A single glutamate stands out on a binding site otherwise built largely from leucines, aromatic rings and small residues. The site, mostly helical with some loop, belongs to an anti-sigma factor antagonist from Gammaproteobacteria, and the binder is a 119-residue nanobody.

Target sequence: MPVQVSPMDTKDQSIVVSVSGRFDYSVHKEFRNSYIDVNARSYRVDLSKAEYMDSSALGMLLLLKEHADKSSATINICHPQPMVRKVLEIANFNRFFKIS

Starting nanobody: EVQLVESGGGLVQPGGSLRLSCAASGFTVFPWAMSWVRQAPGKGLEWIGRIDNNGRTNYNPSLQSLVTISRDNSKNTLYLQMNSLRAEDTATYYCARDLQFVPGSYDYWGQGTTVTVSS

The predicted pose of the binder on its target:
């Protein structure tokens, strides 16, 4: 499944959205649906299994950030593979997201 | 509330130059991709160009020599410089936030500013 969402963790009210394979426009509806009806205190985007990322995924991450900001939630991008990490760094996303 | 407000339009003579502004509120223009689009009277929308997430610009090849898009992050403002204007450049000019999903994926638009090129 290209996008998976964890149950909300009751201790910190966080969810994890995991993207596998290609993080591009083909997953945009699944990615949006993973969070749009969620009101969490923390959103973690696990990119450890994402092998590819393009500019449409940057737009998707920015939309998630707008969603999170409405409730003052935090966002963390977790474990991007080297190629995906370069895309994020070139776009200066480390200035908008915590990337681990 | 997200808003985009274009300004700087008006009457200009053929061969003249004009700089349009697009002021954003409710979000920061950096690092969003942003596009300029125009609509001549009675015509469809024509894409002019885009400034991307990393600040690179891309232009409609037919307009590339006449336009320059720039961004001033400290003023949260996007600019369109137009030179050597012709009557055919008469149009309403819009800025739009570009999601880059598919061509024309804009989620917010301005109300537009009108440019008339006429002697």
């Amino acid at each position: 499944m290209p996008v998976q969402v964890s149950p909300m963790d009751t201790k910190d009210q966080s969810i994890v959205v995991s993207v596998s394979g290609r993080f591009d426009y083909s997953v945009h509806k699944e990615f949006r649906n993973s969070y749009i009806d969620v009101n969490a205190r923390s959103y973690r985007v696990d990119l450890s299994k994402a092998e590819y990322m393009d500019s449409s995924a940057l737009g998707m991450l920015l939309l998630l950030k707008e969603h999170a900001d409405k409730s003052s939630a935090t966002i963390n991008i977790c474990h991007p593979q080297p190629m995906v990490r370069k895309v994020l760094e070139i776009a200066n996303f480390n200035r908008f997201f915590k990337i681990s | 509330e997200v808003q985009l407000v274009e300004s700087g339009g008006g009457l200009v003579q053929p061969g003249g130059s004009l700089r349009l502004s697009c002021a954003a509120s409710g979000f920061t223009v950096f690092p969003w991709a942003m596009s300029w689009v125009r609509q001549a009277p009675g015509k469809g929308l024509e894409w002019i160009g885009r400034i991307d997430n990393n600040g690179r610009t891309n232009y409609n090849p037919s307009l590339q020599s006449l336009v320059t898009i720039s961004r001033d992050n400290s003023k949260n403002t996007l600019y369109l410089q137009m030179n050597s204007l012709r009557a055919e450049d008469t149009a309403t000019y819009y800025c739009a936030r570009d999601l880059q999903f598919v061509p024309g994926s804009y989620d917010y638009w301005g109300q537009g500013t009108t440019v008339t090129v006429s002697s």

All structures here are computed, and every effect on binding is a judgment drawn from how a model scores the interface, with nothing measured. Residues are numbered sequentially along each chain, without an antibody numbering scheme. Mutations are always in the nanobody, and each variant is compared with the template, meaning the best design so far.

The first variant carries p.Thr28Tyr, in CDR1, where the threonine only grazes target Phe96. The mutation is predicted to be strongly deleterious. The model no longer places the nanobody with confidence, so there are no new contacts to interpret. A large ring may simply be hard to fit at this edge of the interface.

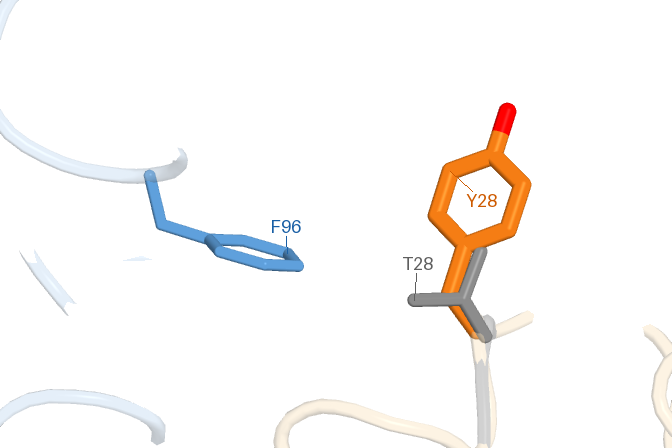
The p.Thr28Tyr variant is overlaid on the template's pose near target Phe96, with the old side chain gray, the new one orange and target residues blue. Only one of the repeated predictions is pictured each time, with dashes for its possible hydrogen bonds; the description keeps to bonds found in a majority of the models.

In CDR3, p.Arg97Ile replaces the arginine that forms a salt bridge with the site's glutamate, target Glu66. This variant is far inferior by the score and has no reliable binding mode. Isoleucine is short and uncharged, so it probably leaves the glutamate without a partner.

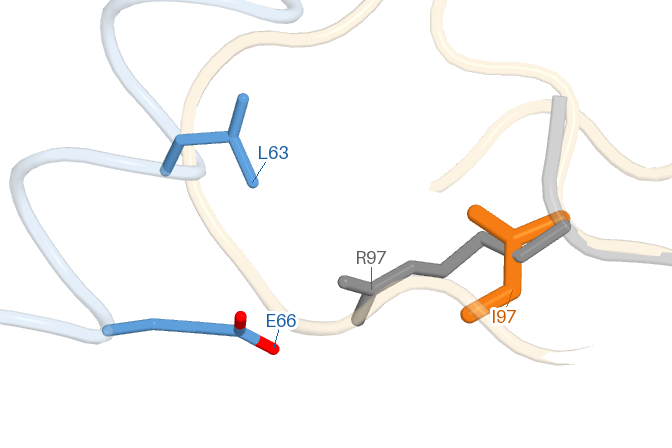
Target Leu63 and Glu66 are shown with p.Arg97Ile, laid onto the template's pose.

With p.Arg97Lys, the partner of target Glu66 becomes the other basic side chain. Binding is predicted to weaken greatly, and the placement is again uncertain. Positive charge alone seems insufficient: both substitutions suggest a need for arginine's reach or its flat guanidinium group, which can engage both oxygens of a carboxylate.

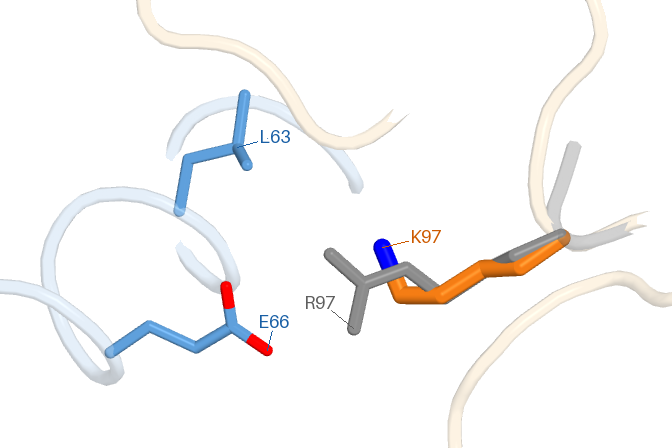
The p.Arg97Lys variant is superimposed on the template's pose beside target Leu63 and Glu66.

Further along CDR3, p.Phe101Leu changes a ring that lies against target Tyr25, Ser56, Met60 and Leu63. It is predicted to be highly deleterious, and no trustworthy complex emerges. Leucine is hydrophobic too, but its smaller, branched shape may cover this broad patch poorly.

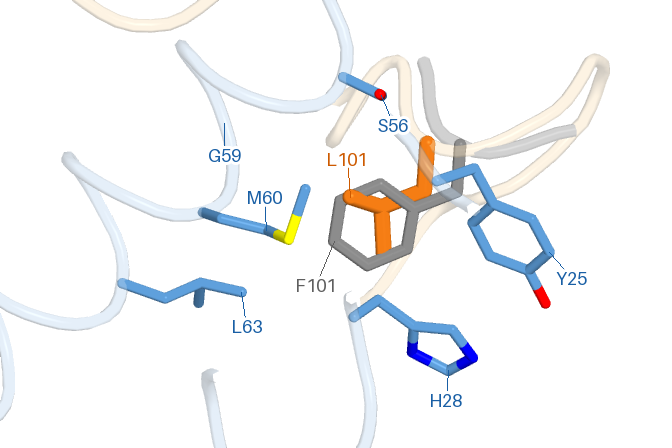
A close-up shows p.Phe101Leu among target Tyr25, Ser56, Met60 and Leu63.

The mutation p.Trp32Met alters the CDR1 residue resting on target Leu62, Leu63 and Glu66. By the score, the variant is much inferior. Its orientation on the target is unresolved, but a plausible reason is that a thin, flexible methionine cannot supply the rigid surface of an indole ring.

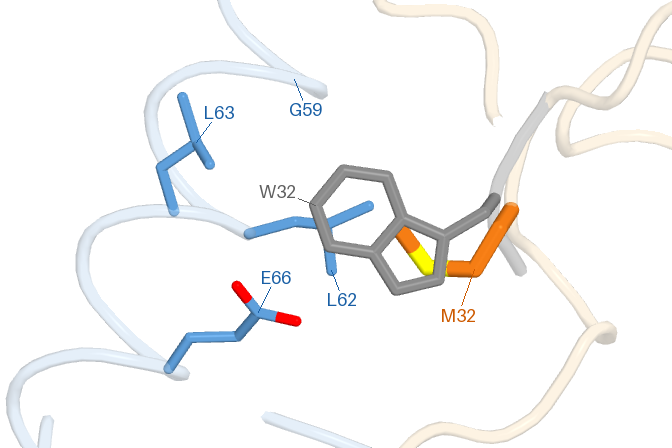
Placed on the template's pose, p.Trp32Met appears with target Gly59, Leu62, Leu63 and Glu66.

Next, p.Phe101Pro puts proline in place of the ring contacting target Tyr25, Ser56, Met60 and Leu63. This is predicted to weaken binding severely, and the model settles on no dependable arrangement. Like leucine, proline lacks the aromatic surface, and its constrained backbone may also bend CDR3.

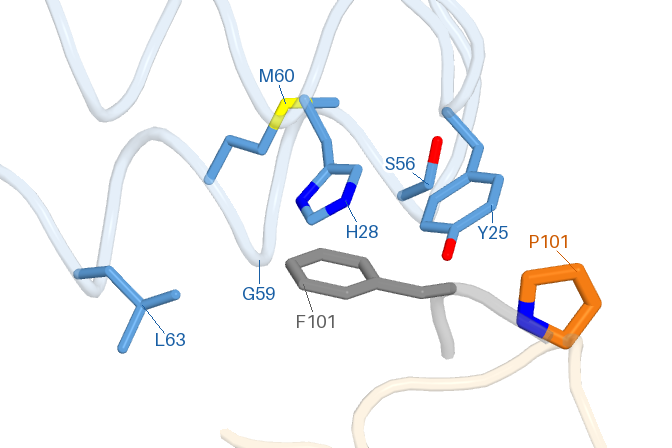
An overlay on the template's pose shows p.Phe101Pro with target Tyr25, Ser56, Met60 and Leu63.

At the neighboring position, p.Val102Arg replaces a valine that touches Tyr25 in a target loop. The mutation is predicted to be beneficial. Arginine keeps that packing and adds a hydrogen bond to the tyrosine, while binder Asn53 comes into contact with target Ala91. A long aliphatic stem with a polar tip plausibly suits tyrosine, which is itself part hydrophobic and part polar. This variant becomes the template.

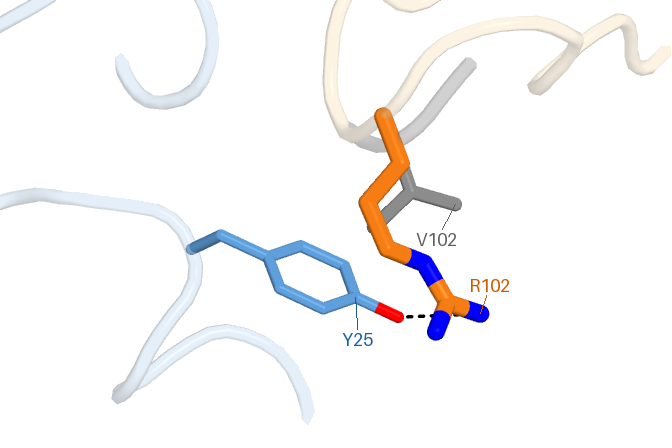
The p.Val102Arg mutation is shown next to target Tyr25.

Back in CDR1, p.Pro31Lys changes the proline that sits against target Leu62 and Phe96. The variant is far inferior by the score and cannot be positioned reliably. Lysine brings charge to a hydrophobic spot and removes a backbone constraint, either of which could be responsible.

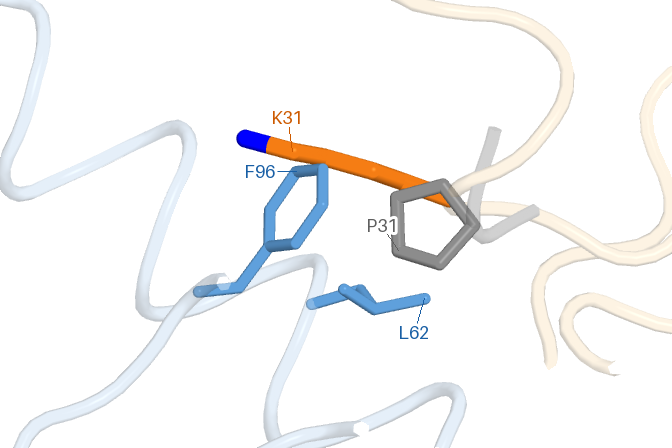
Target Leu62 and Phe96 are drawn with p.Pro31Lys, overlaid on the template's pose.

The CDR3 mutation p.Gln100Phe replaces a glutamine that leans on target Ser55. It is predicted to be strongly deleterious. Phenylalanine still touches the serine, and binder Asn54 even gains a hydrogen bond to the backbone of target Ile90, so the contacts do not explain the result. A nonpolar ring may be a poor neighbor for the serine hydroxyl.

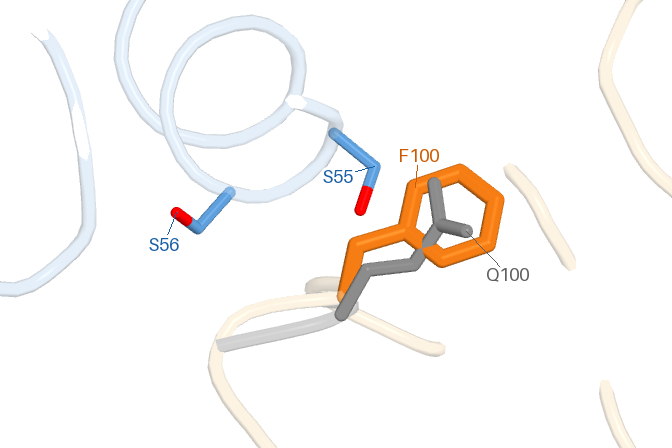
This view shows p.Gln100Phe beside target Ser55 and Ser56.

With p.Phe101Trp, a larger aromatic replaces the ring that, in this template, meets target Tyr25, Ser56 and Met60. Binding is predicted to weaken. Tryptophan keeps those contacts, reaches target His28 and Leu63, and forms a hydrogen bond to the backbone of target Ser56. The penalty is milder than for leucine or proline, suggesting that the patch prefers an aromatic ring, and one of phenylalanine's size. More contacts need not mean a better fit.

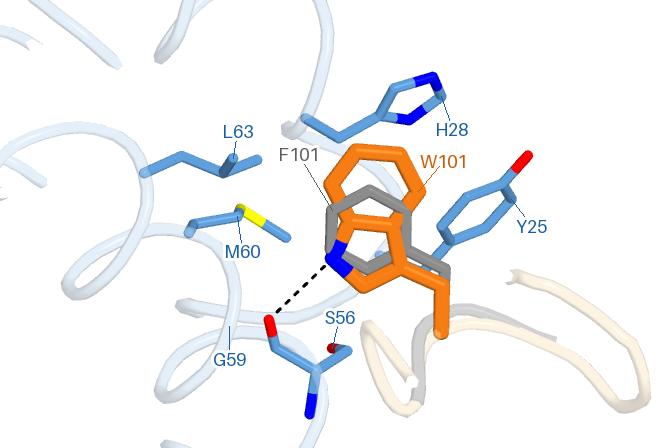
Target Tyr25, His28, Ser56, Met60 and Leu63 are shown around p.Phe101Trp.

The mutation p.Thr28Tyr now enters the template carrying Arg102, where the threonine still only brushes target Phe96. It is predicted to be highly deleterious, once more without a credible binding mode. The change in CDR3 apparently does nothing to make tyrosine acceptable here.

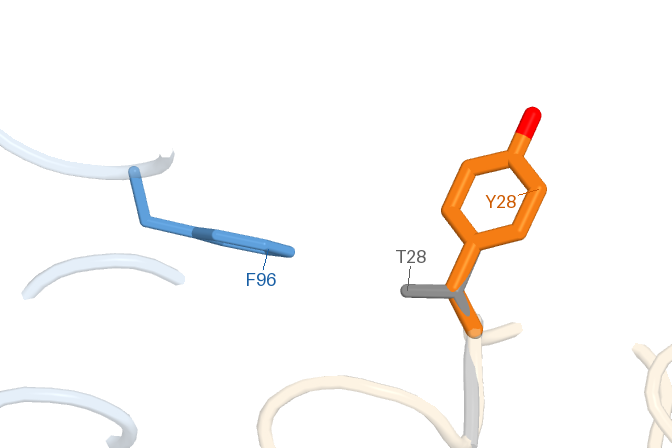
The p.Thr28Tyr variant is laid onto the pose of its template near target Phe96.

In CDR2, p.Asn53His changes the asparagine touching target Ala91. The variant is inferior by the score. Histidine retains that contact, forms a hydrogen bond to the alanine's backbone and reaches target Phe93, while binder Asn54 gains a hydrogen bond to target Asn92. These gains leave the outcome unexplained, though fitting in the bulkier ring could carry a cost.

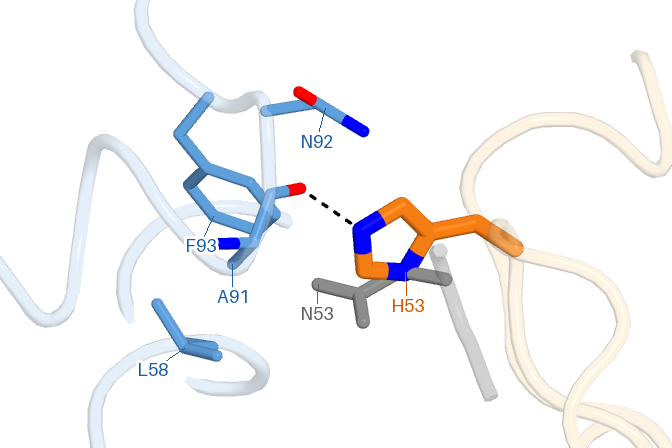
A close-up shows p.Asn53His with target Leu58, Ala91, Asn92 and Phe93.

The mutation p.Val29Phe affects a CDR1 residue with no consistent contact to the target. It is predicted to strengthen binding. Phenylalanine makes no steady contact either, yet binder Thr28 now rests on target Phe96, and binder Asn54 forms hydrogen bonds to target Asn92 and the backbone of target Ile90. Binder Asn53 loses its packing against target Ala91. The effect is probably indirect, with the ring adjusting how the loops sit on the nanobody. The template now includes Phe29 and Arg102.

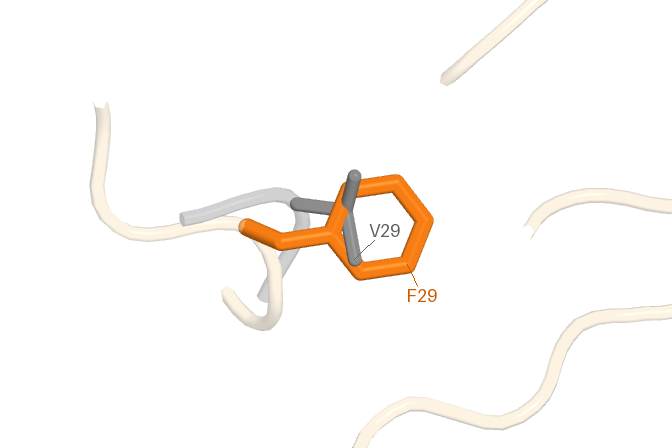
The p.Val29Phe mutation is shown with no target residue close enough to draw.

On this template, p.Trp32Met replaces an indole lying across target Leu62 and Leu63. The variant is far inferior by the score, and its docking is uncertain. Seeing the same result in two backgrounds supports the idea that these leucines need a broad, flat partner.

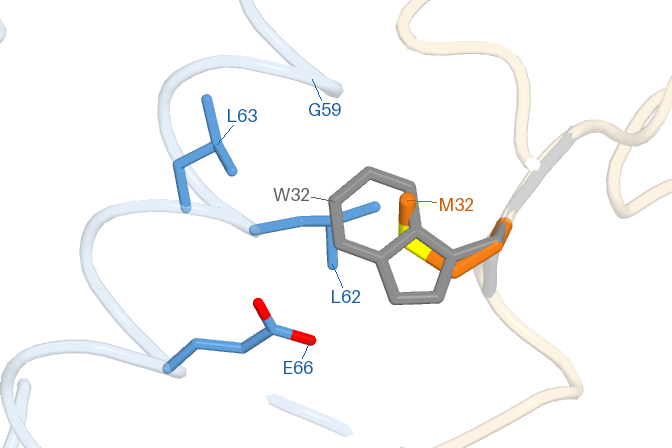
Target Gly59, Leu62, Leu63 and Glu66 accompany p.Trp32Met, superimposed on the template's pose.

With p.Pro31Tyr, an aromatic residue takes over from the proline contacting target Leu62 and Phe96. The mutation is predicted to be deleterious. Tyrosine holds both contacts and extends to target Lys65, but binder Thr28 comes away from target Phe96. Greater bulk or a freer backbone may shift CDR1.

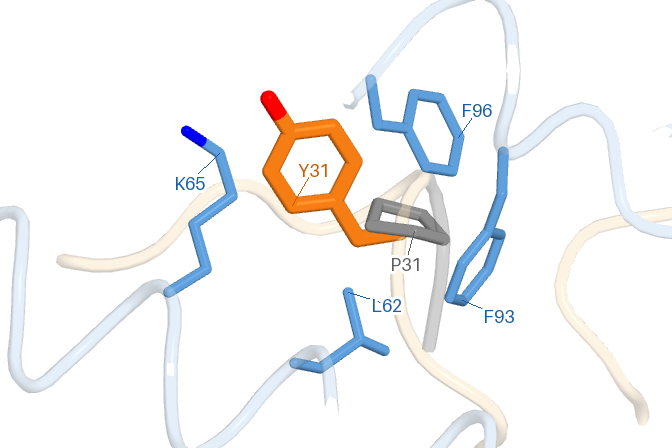
This close-up shows p.Pro31Tyr with target Leu62, Lys65, Phe93 and Phe96.

One position earlier, p.Phe30Glu substitutes an acid for a ring that lies against target Phe96. The variant is superior by the score. Glutamate still touches that phenylalanine and forms a salt bridge with target Arg95, although binder Thr28 loses its packing on target Phe96. The side chain probably matches the mixed surface, offering methylene groups to the ring and a carboxylate to the arginine. Glu30 is carried forward in the template.

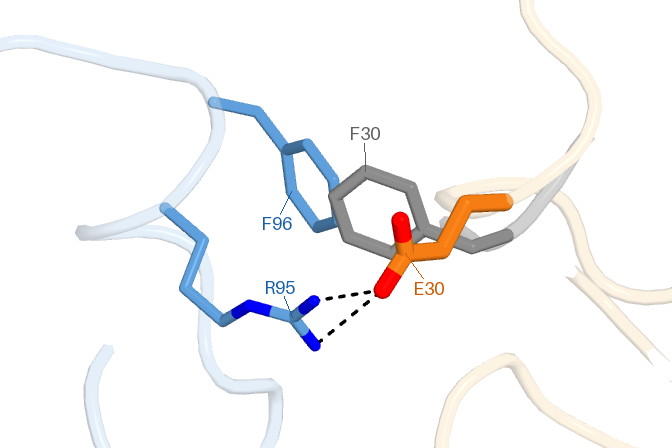
The p.Phe30Glu mutation appears beside target Arg95 and Phe96.

Now next to binder Glu30, p.Pro31Tyr again replaces the proline resting on target Leu62 and Phe96. It is predicted to weaken binding greatly. Tyrosine touches both residues and target Lys65, as before, but this time Glu30 loses contact with target Phe96. In both backgrounds a CDR1 neighbor gives up a contact, which suggests that proline helps position the loop.

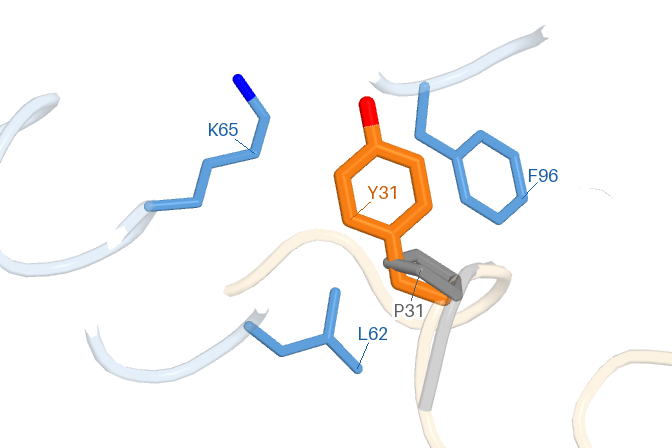
Target Leu62, Lys65 and Phe96 are drawn around p.Pro31Tyr.

The mutation p.Pro31Ile offers an aliphatic side chain where proline meets target Leu62 and Phe96. It is predicted to be strongly deleterious. Isoleucine keeps those contacts and adds target Lys65. However, binder Glu30 loses both its salt bridge to target Arg95 and its packing on target Phe96, and binder Trp32 parts from target Glu66. Since charged, aromatic and aliphatic replacements all fare poorly, proline's compact shape and backbone restraint are probably what matter.

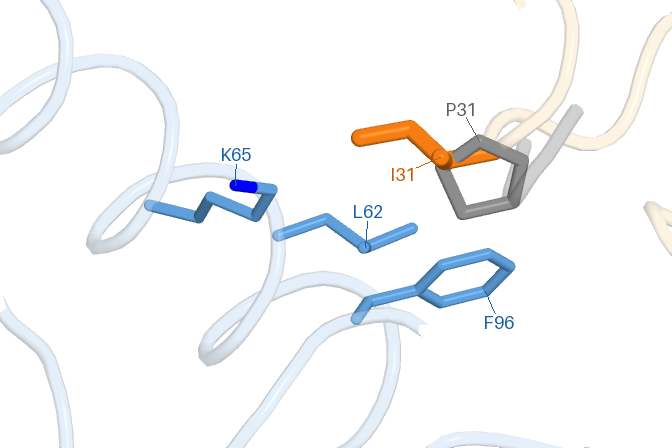
A close-up shows p.Pro31Ile with target Leu62, Lys65 and Phe96.

In CDR3, p.Gln100His changes the glutamine lying against target Ser55. This variant is inferior by the score. Histidine maintains the contact and adds a hydrogen bond to the serine, but binder Phe101 loses touch with target Leu63. A polar ring seems to cost less than phenylalanine does, yet either may fit less easily than flexible glutamine.

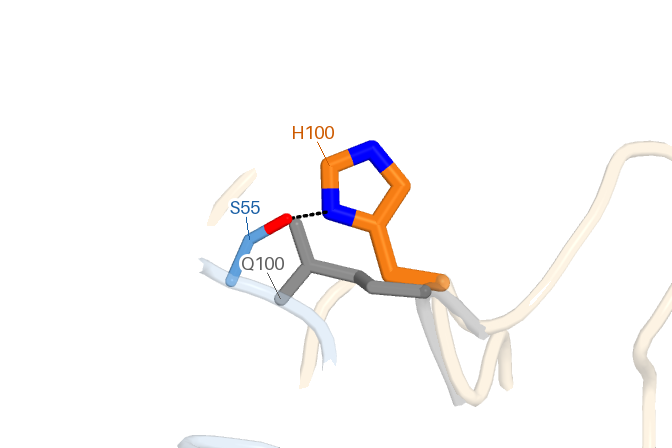
The p.Gln100His mutation is shown next to target Ser55.

The best design overall is p.Val29Phe/p.Phe30Glu/p.Val102Arg, which is far superior to the starting nanobody by the score and has a confidently predicted interface.

Final nanobody: EVQLVESGGGLVQPGGSLRLSCAASGFTFEPWAMSWVRQAPGKGLEWIGRIDNNGRTNYNPSLQSLVTISRDNSKNTLYLQMNSLRAEDTATYYCARDLQFRPGSYDYWGQGTTVTVSS

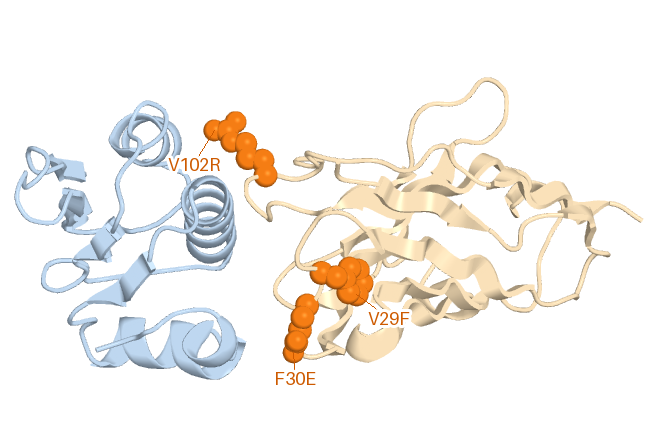
The whole final complex is shown with the target pale blue, the binder pale orange and the side chains of p.Val29Phe/p.Phe30Glu/p.Val102Arg as orange spheres.

The predictions favor a binder that covers this target's hydrophobic helical surface with well-sized aromatic rings and pairs the charges beside it. Binder Trp32 lies over target Leu62 and Leu63, while binder Phe101 spans target Tyr25, Ser56, Gly59, Met60 and Leu63. Binder Leu99 also touches target Leu63, though no variant tests it. For the charges, the model prefers arginine at binder position 97, facing target Glu66, and glutamate at position 30, facing target Arg95.

Around this core, the favored binder residues are Pro31 and Phe29, which probably shape CDR1, a flexible polar Gln100 by target Ser55, and Arg102 against target Tyr25. That arginine keeps its packing in the final model, though not its hydrogen bond. In CDR2, small polar side chains suit the site: Asn53 forms a hydrogen bond to the backbone of target Ala91, and Asn54 does so to target Asn92 and the backbone of target Ile90.

The predictions argue against giving up the binder's aromatic rings at positions 32 and 101, enlarging Phe101, replacing Pro31, or exchanging Arg97 even for lysine. They also disfavor the rings tried at positions 28, 53 and 100. Several of these mutations add contacts and are still predicted to weaken binding, so a side chain is best judged by its fit and by what happens to its neighbors.